# Side-chain swaps in a minibinder against a Gcp-like protein

The target was a Gcp-like domain-containing protein from a Gracilibacteria bacterium.

Target sequence: MNLFINAVSNKGIIILFDNKRQILDKQNIEVLLNESSNLLENIDSFMDKNNIVYNNIENIIVVNGPGSFTGLRTIALIVNTINYIIKKSITTINFFELFNNYPIIKSSSRRDIFIKENKNKEIKILSNDEALKLIKENNIKDVYGDLSNNFFENINLNSDIDYEKIIKNISFDNKKIIKPLYIKKPNIS

Starting binder: MEEDEDEFIRELLRAAVNFMKAFDKFEKSGTKEDEEEFEEDYDKIEEEFKRIVVKYFGKDKKDAKKFARDFKKFLREIFKEWEEEFEEDEER

In silico complex, binder last:
């Protein structure tokens, strides 16, 4: 049995899948930026619903960021504590790997976003105003990801994630411990 | 037994989440009163870790107290490593 956890997206999910990459069950979870969902209770009840124990899990796949600092610490704490005991394998996926089209954006704060402009560019932080300017100057009509407040006009925000495709294509990295993904601001001259 | 270990994991997870909540409260406030409260909460959480470990390893105990110390150290190292990242979340 393998467990997939996305508690980083606004519409989060817990997924149980087998070694043939078939989804056995899934449970949507609501993730609030500054309020904890009861992530642990959701995971525990999901395990109970499926009549499994933590030792039945061979791989844990977790979205490790970017996101709110408090939320990421909770995710990492839960996953690392489980694996401290069961000593299996952990794999991380970042938020921007959940989408196949660009640009991909995610709220960082009330005033800033994370953005990956295309496949070849690094993830960076822009203010909301800088992001609006970038999108306007490049005549972009579709953006992908999550915003806490959709401040774009005349832009399609595409938040749907194809979890079946993600699960079929996961490369397991066999980590024993994971860290939150933090994106640092670039140097300013 | 897998069922006993699962109950141990679940109790340990709840205690670890409570530790995280105490740590978060201390970091956001930073006052001397909150520092004293965190130390009290931290001691209570350490006692809870010991209780959990004794409950599930008491007979076989080989190193139940060592486990509690090692796990507490593990949590401290995780949170200490994240200390640098706290500076990135300075929105007030």
């Amino acid at each position: 049995m393998n467990l997939f956890i996305n508690a980083v997206s606004n519409k989060g999910i817990i997924i149980l899948f087998d070694n043939k990459r078939q989804i056995l069950d899934k449970q949507n979870i609501e993730v609030l930026l500054n309020e904890s969902s009861n992530l642990l209770e959701n995971i525990d009840s999901f395990m109970d619903k499926n009549n499994i124990v933590y030792n039945n899990i061979e791989n844990i796949i977790v979205v490790n960021g970017p996101g709110s600092f408090t939320g990421l610490r909770t995710i990492a704490l839960i996953v690392n504590t489980i694996n401290y005991i069961i000593k299996k394998s952990i794999t991380t996926i970042n938020f921007f790997e959940l989408f196949n089209n660009y640009p991909i954006i995610k709220s960082s704060s009330r005033r800033d976003i994370f953005i990956k402009e295309n496949k070849n560019k690094e993830i960076k932080i822009l203010s909301n105003d800088e992001a609006l300017k970038l999108i306007k100057e490049n005549n972009i009509k579709d953006v992908y990801g999550d915003l806490s407040n959709n401040f774009f006009e005349n832009i399609n925000l595409n938040s749907d994630i194809d979890y079946e495709k993600i699960i079929k294509n996961i490369s397991f990295d066999n980590k024993k411990i994971i860290k939150p993904l933090y994106i640092k601001k670039p140097n300013i001259s | 037994m897998e069922e006993d270990e699962d109950e141990f994991i679940r109790e340990l997870l709840r205690a670890a989440v409570n530790f995280m909540k105490a740590f978060d409260k201390f970091e956001k406030s930073g006052t001397k009163e909150d520092e004293e409260e965190f130390e009290e909460d931290y001691d209570k959480i350490e006692e809870e870790f010991k209780r959990i470990v004794v409950k599930y390893f008491g007979k076989d105990k080989k190193d139940a107290k060592k486990f509690a110390r090692d796990f507490k150290k593990f949590l401290r190292e995780i949170f200490k490593e994240w200390e640098e990242e706290f500076e990135e979340d300075e929105e007030r």

The binder's first and third helices lay against a largely helical site. Target Leu40, Tyr54, Leu77, Ile78, Ile82 and Ile85 formed a hydrophobic surface, flanked by Asp44, Asp48, Arg73 and a loop carrying Lys179 and Tyr182. All structures and binding changes were computed, not measured. Each variant was compared with the parent sequence, the best design up to that point.

## Variant 1

With Leu12→Ile, Leu13→Arg, Glu81→Phe and Phe86→Tyr, predicted binding fell sharply. The complex could not be modelled reliably. In the parent, Leu13 had nestled among target Leu40, Tyr54, Ile78, Thr81 and Ile82, where a charge would probably be costly to bury.

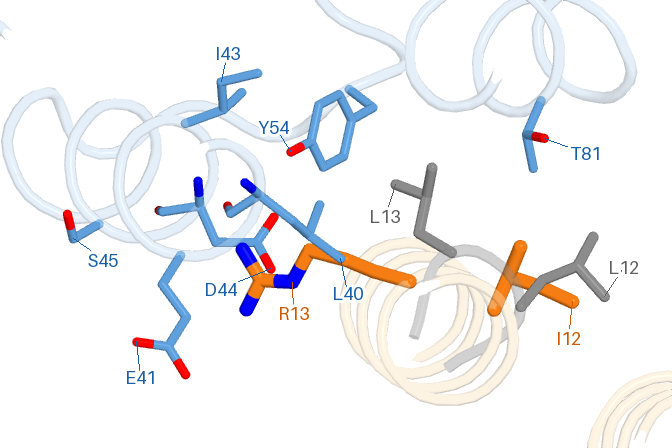
Leu13→Arg and Leu12→Ile laid onto the parent's pose near target Leu40, Tyr54 and Thr81, with old side chains gray, new ones orange and target residues blue. In every panel, a dashed line is a polar contact in that particular model; the text follows the consensus of the predictions, so the two can differ.

## Variant 2

Phe8→Trp, Ile9→Val, Trp82→Gln and Phe86→Ala amounted to a large predicted loss. The first two swaps kept their partners. Gln82, however, gave up the tryptophan's contacts with target Ala76 and Pro180, and Ala86 no longer reached target Phe69. Removing two aromatic side chains probably left this end underpacked.

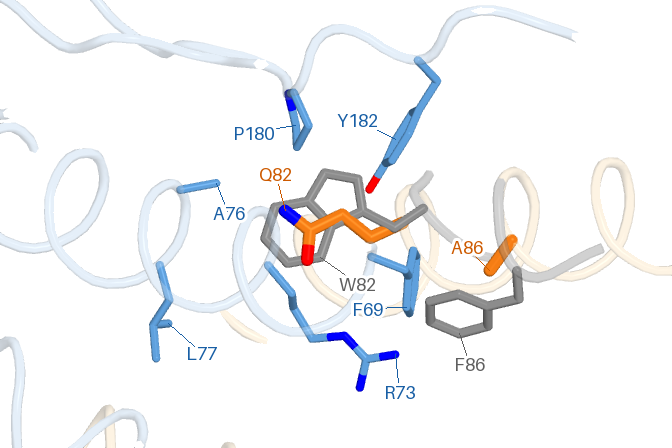
Trp82→Gln and Phe86→Ala beside target Phe69, Arg73, Ala76 and Pro180.

## Variant 3

For predicted binding, Arg14→Ile, Asp24→Glu, Phe74→Tyr and Glu85→Trp were together about neutral. Glu24 preserved the salt bridge to target Arg73. Tyr74 stayed against target Asn80 and Tyr84, leaving Ile177 but hydrogen-bonding to Asn80 and Thr81. Trp85 spread from target Tyr182 onto Phe69 and Pro180. The added contacts brought no net benefit.

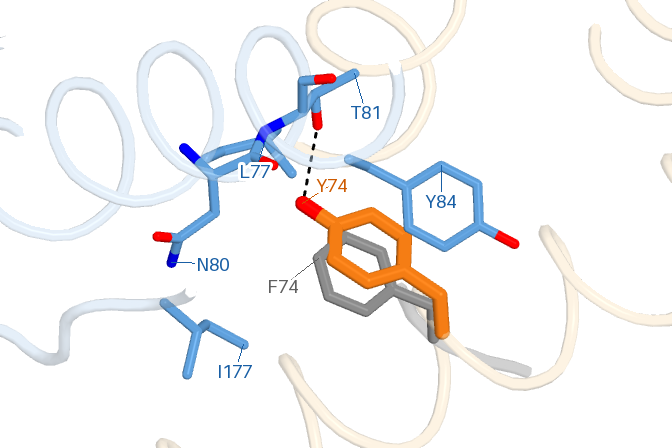
Phe74→Tyr among target Asn80, Thr81, Tyr84 and Ile177.

## Variant 4

When Glu5→Asp, Leu13→Phe, Glu85→Arg and Glu91→Leu were made, modelled binding dropped steeply. Phe13 lost the leucine's contact with target Ile78, and Asp5 no longer packed against target Ile85. Arg85 brought a positive charge close to target Lys179. Both poorer fit and repulsion may have contributed.

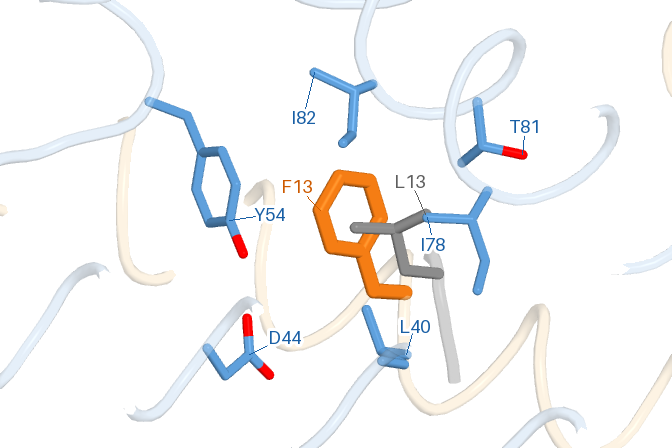
Leu13→Phe among target Leu40, Tyr54, Ile78 and Ile82.

## Variant 5

Glu2→Leu, Leu13→Arg and Phe74→Gln proved a major setback for predicted binding. No dependable pose emerged. Both variants carrying Arg13 behaved this way, suggesting that its hydrophobic surroundings rejected charge, although Gln74 also removed a ring from beside target Tyr84.

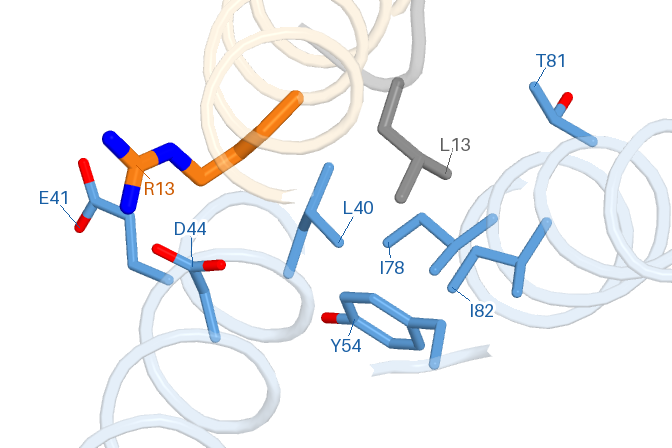
Leu13→Arg with target Leu40, Tyr54, Ile78 and Ile82.

## Variant 6

As far as predicted binding went, Asp6→Glu, Ile9→Val, Leu13→Met and Met20→Gln were detrimental. Glu6 and Val9 retained the old contacts, but Met13, although hydrophobic, missed target Ile78. Gln20 hydrogen-bonded to target Thr74 in place of the methionine's packing against Arg73 and Thr74, perhaps a poor exchange beside nonpolar Leu77.

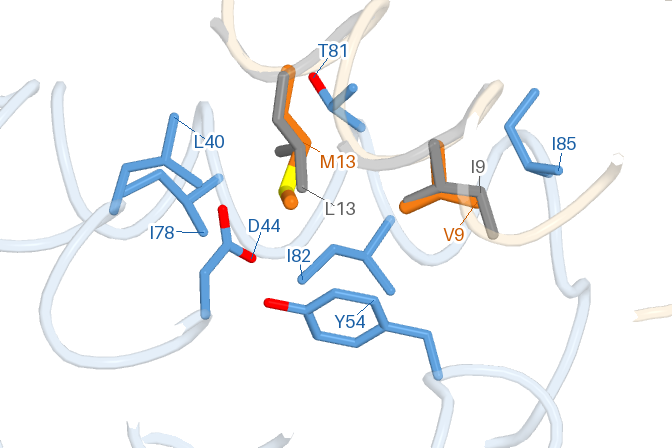
Leu13→Met and Ile9→Val against target Tyr54, Ile78, Ile82 and Ile85.

## Variant 7

Making Arg10→Asn, Phe74→Ile and Glu91→Asn sent computed binding far down. Arg10 had lain along target Asp44 and Tyr54 and formed a salt bridge with Asp48; the short, neutral asparagine only grazed the first two. Ile74 kept target Tyr84 but lost Asn80 and Ile177. Either swap could have been responsible.

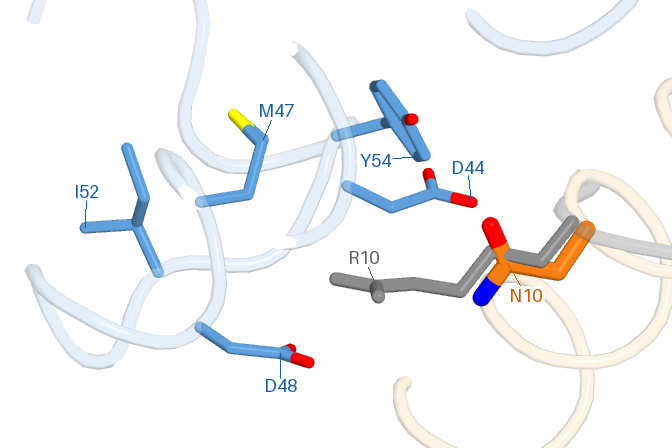
Arg10→Asn near target Asp44, Asp48 and Tyr54.

## Variant 8

Arg10→Ile, Glu27→Ile and Phe71→Ile came out as a heavy predicted loss. The salt bridges from binder position 10 to target Asp48 and from position 27 to target Arg73 both disappeared. Ile71 also fell short of target Thr81 and Tyr84. Isoleucine evidently supplied neither the charge nor the reach of the original residues.

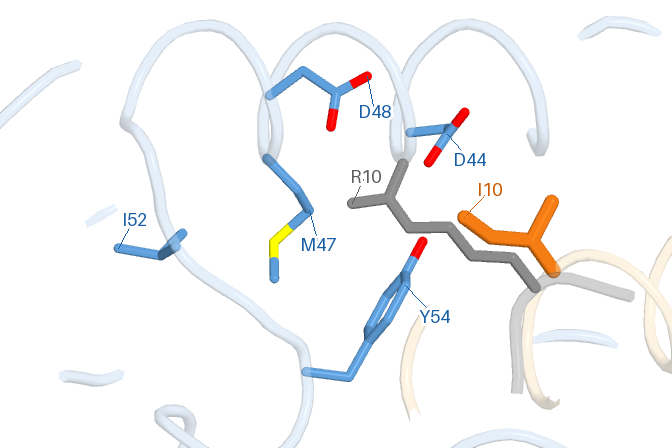
Arg10→Ile near target Asp44, Asp48 and Tyr54.

## Variant 9

In the modelled complex, Ile9→Tyr, Val17→Trp, Met20→Arg and Glu85→Val were strongly detrimental. Tyr9 and Trp17 touched more of the target, but binder Glu5 and Phe8 lost target Ile85, and Leu12 lost target Thr81. The extra bulk may have displaced the first helix. Arg20 gained hydrogen bonds but placed a charge beside target Leu77.

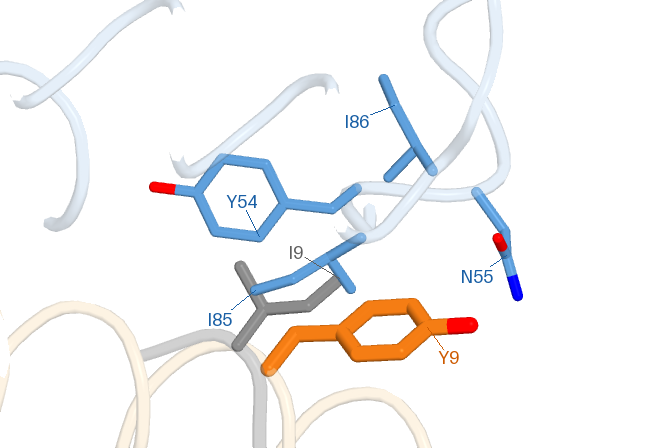
Ile9→Tyr beside target Tyr54, Asn55, Ile85 and Ile86.

## Variant 10

With Leu13→Trp, Trp82→Phe and Glu91→Asn, predicted binding went down. Phe82 kept the tryptophan's partners, and position 91 stayed clear of the target. Trp13 lost target Tyr54, Ile78 and Ile82 while reaching Asp44, so a poor fit of its large ring was the likeliest explanation.

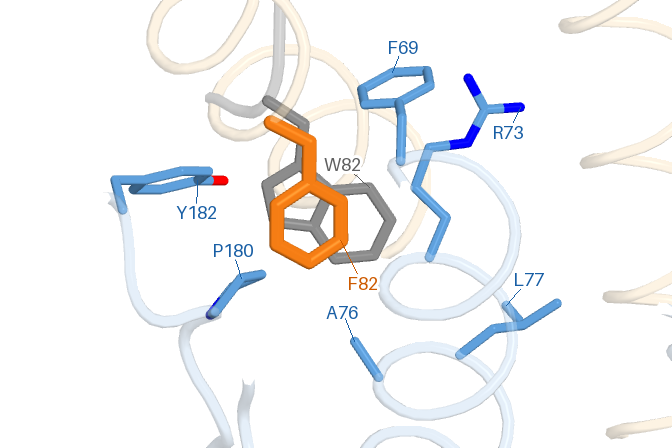
Trp82→Phe against target Arg73, Ala76 and Pro180.

## Variant 11

Arg14→Met, Glu27→Gln and Phe74→Pro represented a large loss in expected binding. Neutral Gln27 no longer engaged target Arg73, and Pro74 retained only target Tyr84. Proline may also have distorted the third helix, since farther along it binder Glu81 lost its salt bridge to target Lys179.

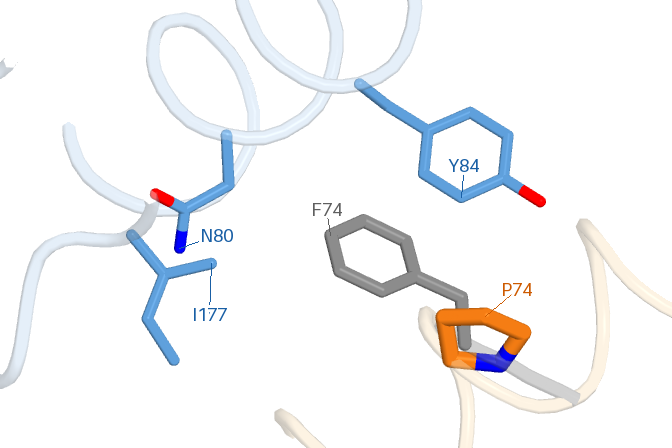
Phe74→Pro near target Asn80, Tyr84 and Ile177.

## Variant 12

Where predicted binding was concerned, Asp24→Tyr, Phe79→Val and Glu91→Asn made little difference. Tyr24 traded the salt bridge with target Arg73 for packing and a hydrogen bond to Thr70, while Val79 lost touch with target Leu77. The two original contacts were either dispensable or compensated for.

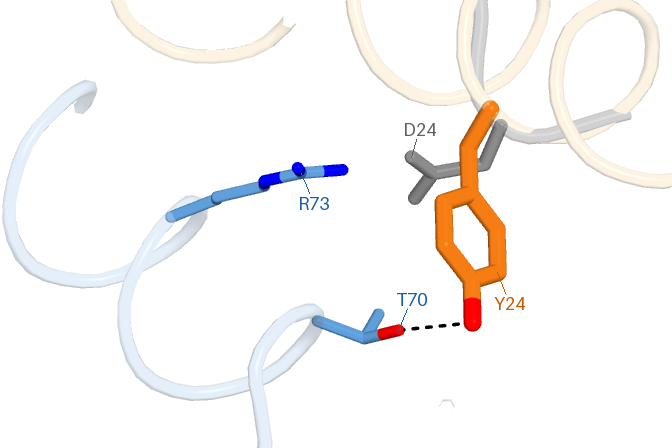
Asp24→Tyr beside target Thr70 and Arg73.

## Variant 13

Once Phe71→Ile, Glu85→Leu and Asp89→Tyr were introduced, modelled binding declined. Leu85 and Tyr89 both packed against target Phe69 and Tyr182, but Ile71 lost target Thr81. As in variant 8, removing the ring at position 71 may have been costly.

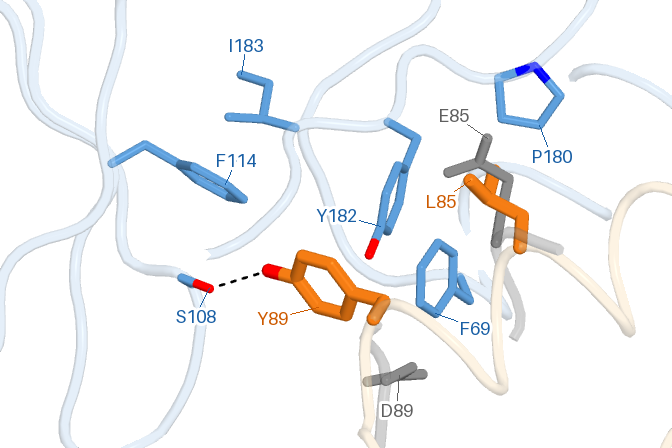
Asp89→Tyr and Glu85→Leu near target Phe69 and Tyr182, with the old binder laid onto the new pose.

## Variant 14

Arg10→Tyr, Leu75→Arg and Glu81→Lys added up to a severe predicted loss. Tyr10 packed against target Leu40 and Asp44 but gave up Asp48 and Tyr54. Lys81 reversed the charge that had paired with target Lys179, and Arg75 made no lasting contact. The two broken salt bridges offered a plausible cause.

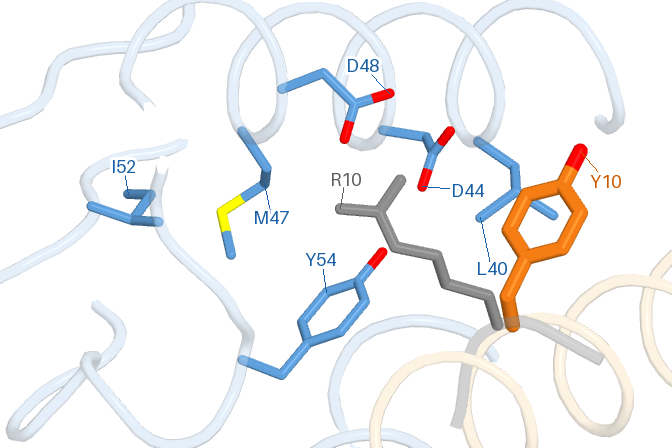
Arg10→Tyr among target Leu40, Asp44, Asp48 and Tyr54.

## Variant 15

For computed binding, Met1→Ser, Glu3→Lys and Met20→Leu were beneficial. Leu20 touched target Arg73, Thr74 and Leu77, just as methionine had. Positions 1 and 3 remained off the interface, although binder Glu2 now packed against target Val53. The contacts explained little, but leucine favors helices and has less flexibility to lose on binding. All three swaps entered the parent sequence.

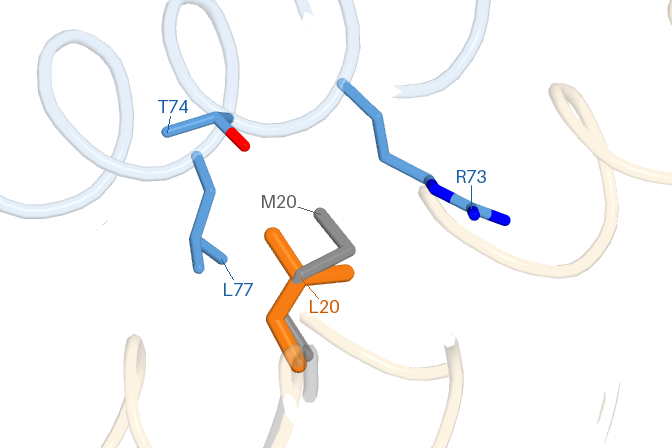
Met20→Leu against target Arg73, Thr74 and Leu77.

## Variant 16

When Glu11→Leu, Asp24→Asn, Asp89→Met and Glu90→Thr were added, predicted binding rose. Asp89 had merely brushed target Ile183 and Lys185, whereas Met89 packed against Phe69 and Tyr182. Asn24 held target Arg73 by a hydrogen bond instead of a salt bridge, and binder Arg14 paired with target Asp44. Leu11 and Thr90 made no steady contact. The new packing may have helped, though similar contacts had not sufficed in variant 13. All four swaps were kept.

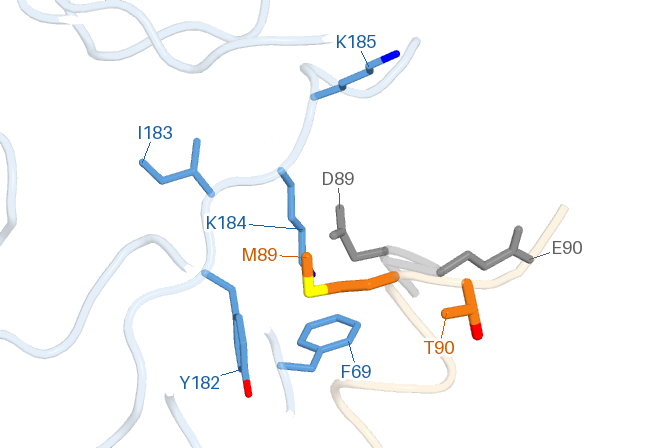
Asp89→Met and Glu90→Thr near target Phe69, Tyr182 and Ile183.

## The resulting design

Variant 16, which included the swaps of variant 15, was the best overall. Its interface was modelled with confidence, and its predicted binding was far better than that of the starting binder.

Final binder: SEKDEDEFIRLLLRAAVNFLKAFNKFEKSGTKEDEEEFEEDYDKIEEEFKRIVVKYFGKDKKDAKKFARDFKKFLREIFKEWEEEFEEMTER

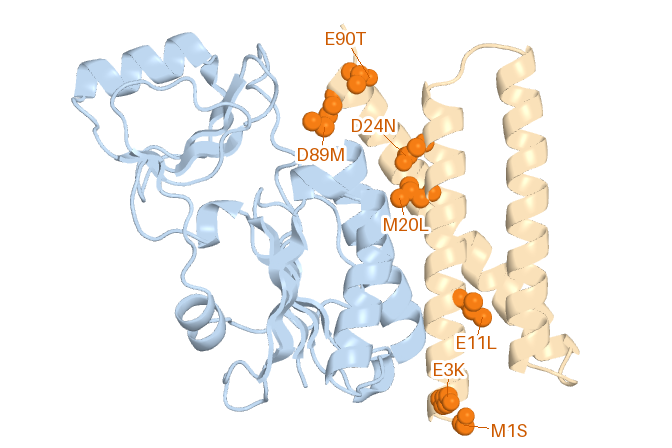
The final complex, with the target pale blue, the binder pale orange and side chains that differ from the start as orange spheres.

## What this target wants

Because swaps always came in groups, preferences at single positions remain inferences.

On the binder's first helix, the predictions favored medium-sized aliphatic side chains: Ile9 against target Tyr54 and Ile85, Leu20 against target Leu77, and especially Leu13, whose modelled replacements all lost target Ile78 or gave no reliable pose. On the third helix, they favored aromatic rings at positions 71 and 74 beside target Tyr84, and at 82 and 86 toward target Pro180 and Phe69. Methionine at 89 appeared to extend this packing.

Around that core, the predictions favored complementary charges: binder Arg10 with target Asp48, Glu27 with target Arg73, and Glu81 with target Lys179. Position 24 was more permissive, accepting glutamate, tyrosine or asparagine.

The predictions argued against charge or extra bulk at binder position 13, polar residues at 20, proline within the third helix, and positive charge near target Lys179. Additional contacts were no guarantee of better predicted binding, particularly when established ones were lost.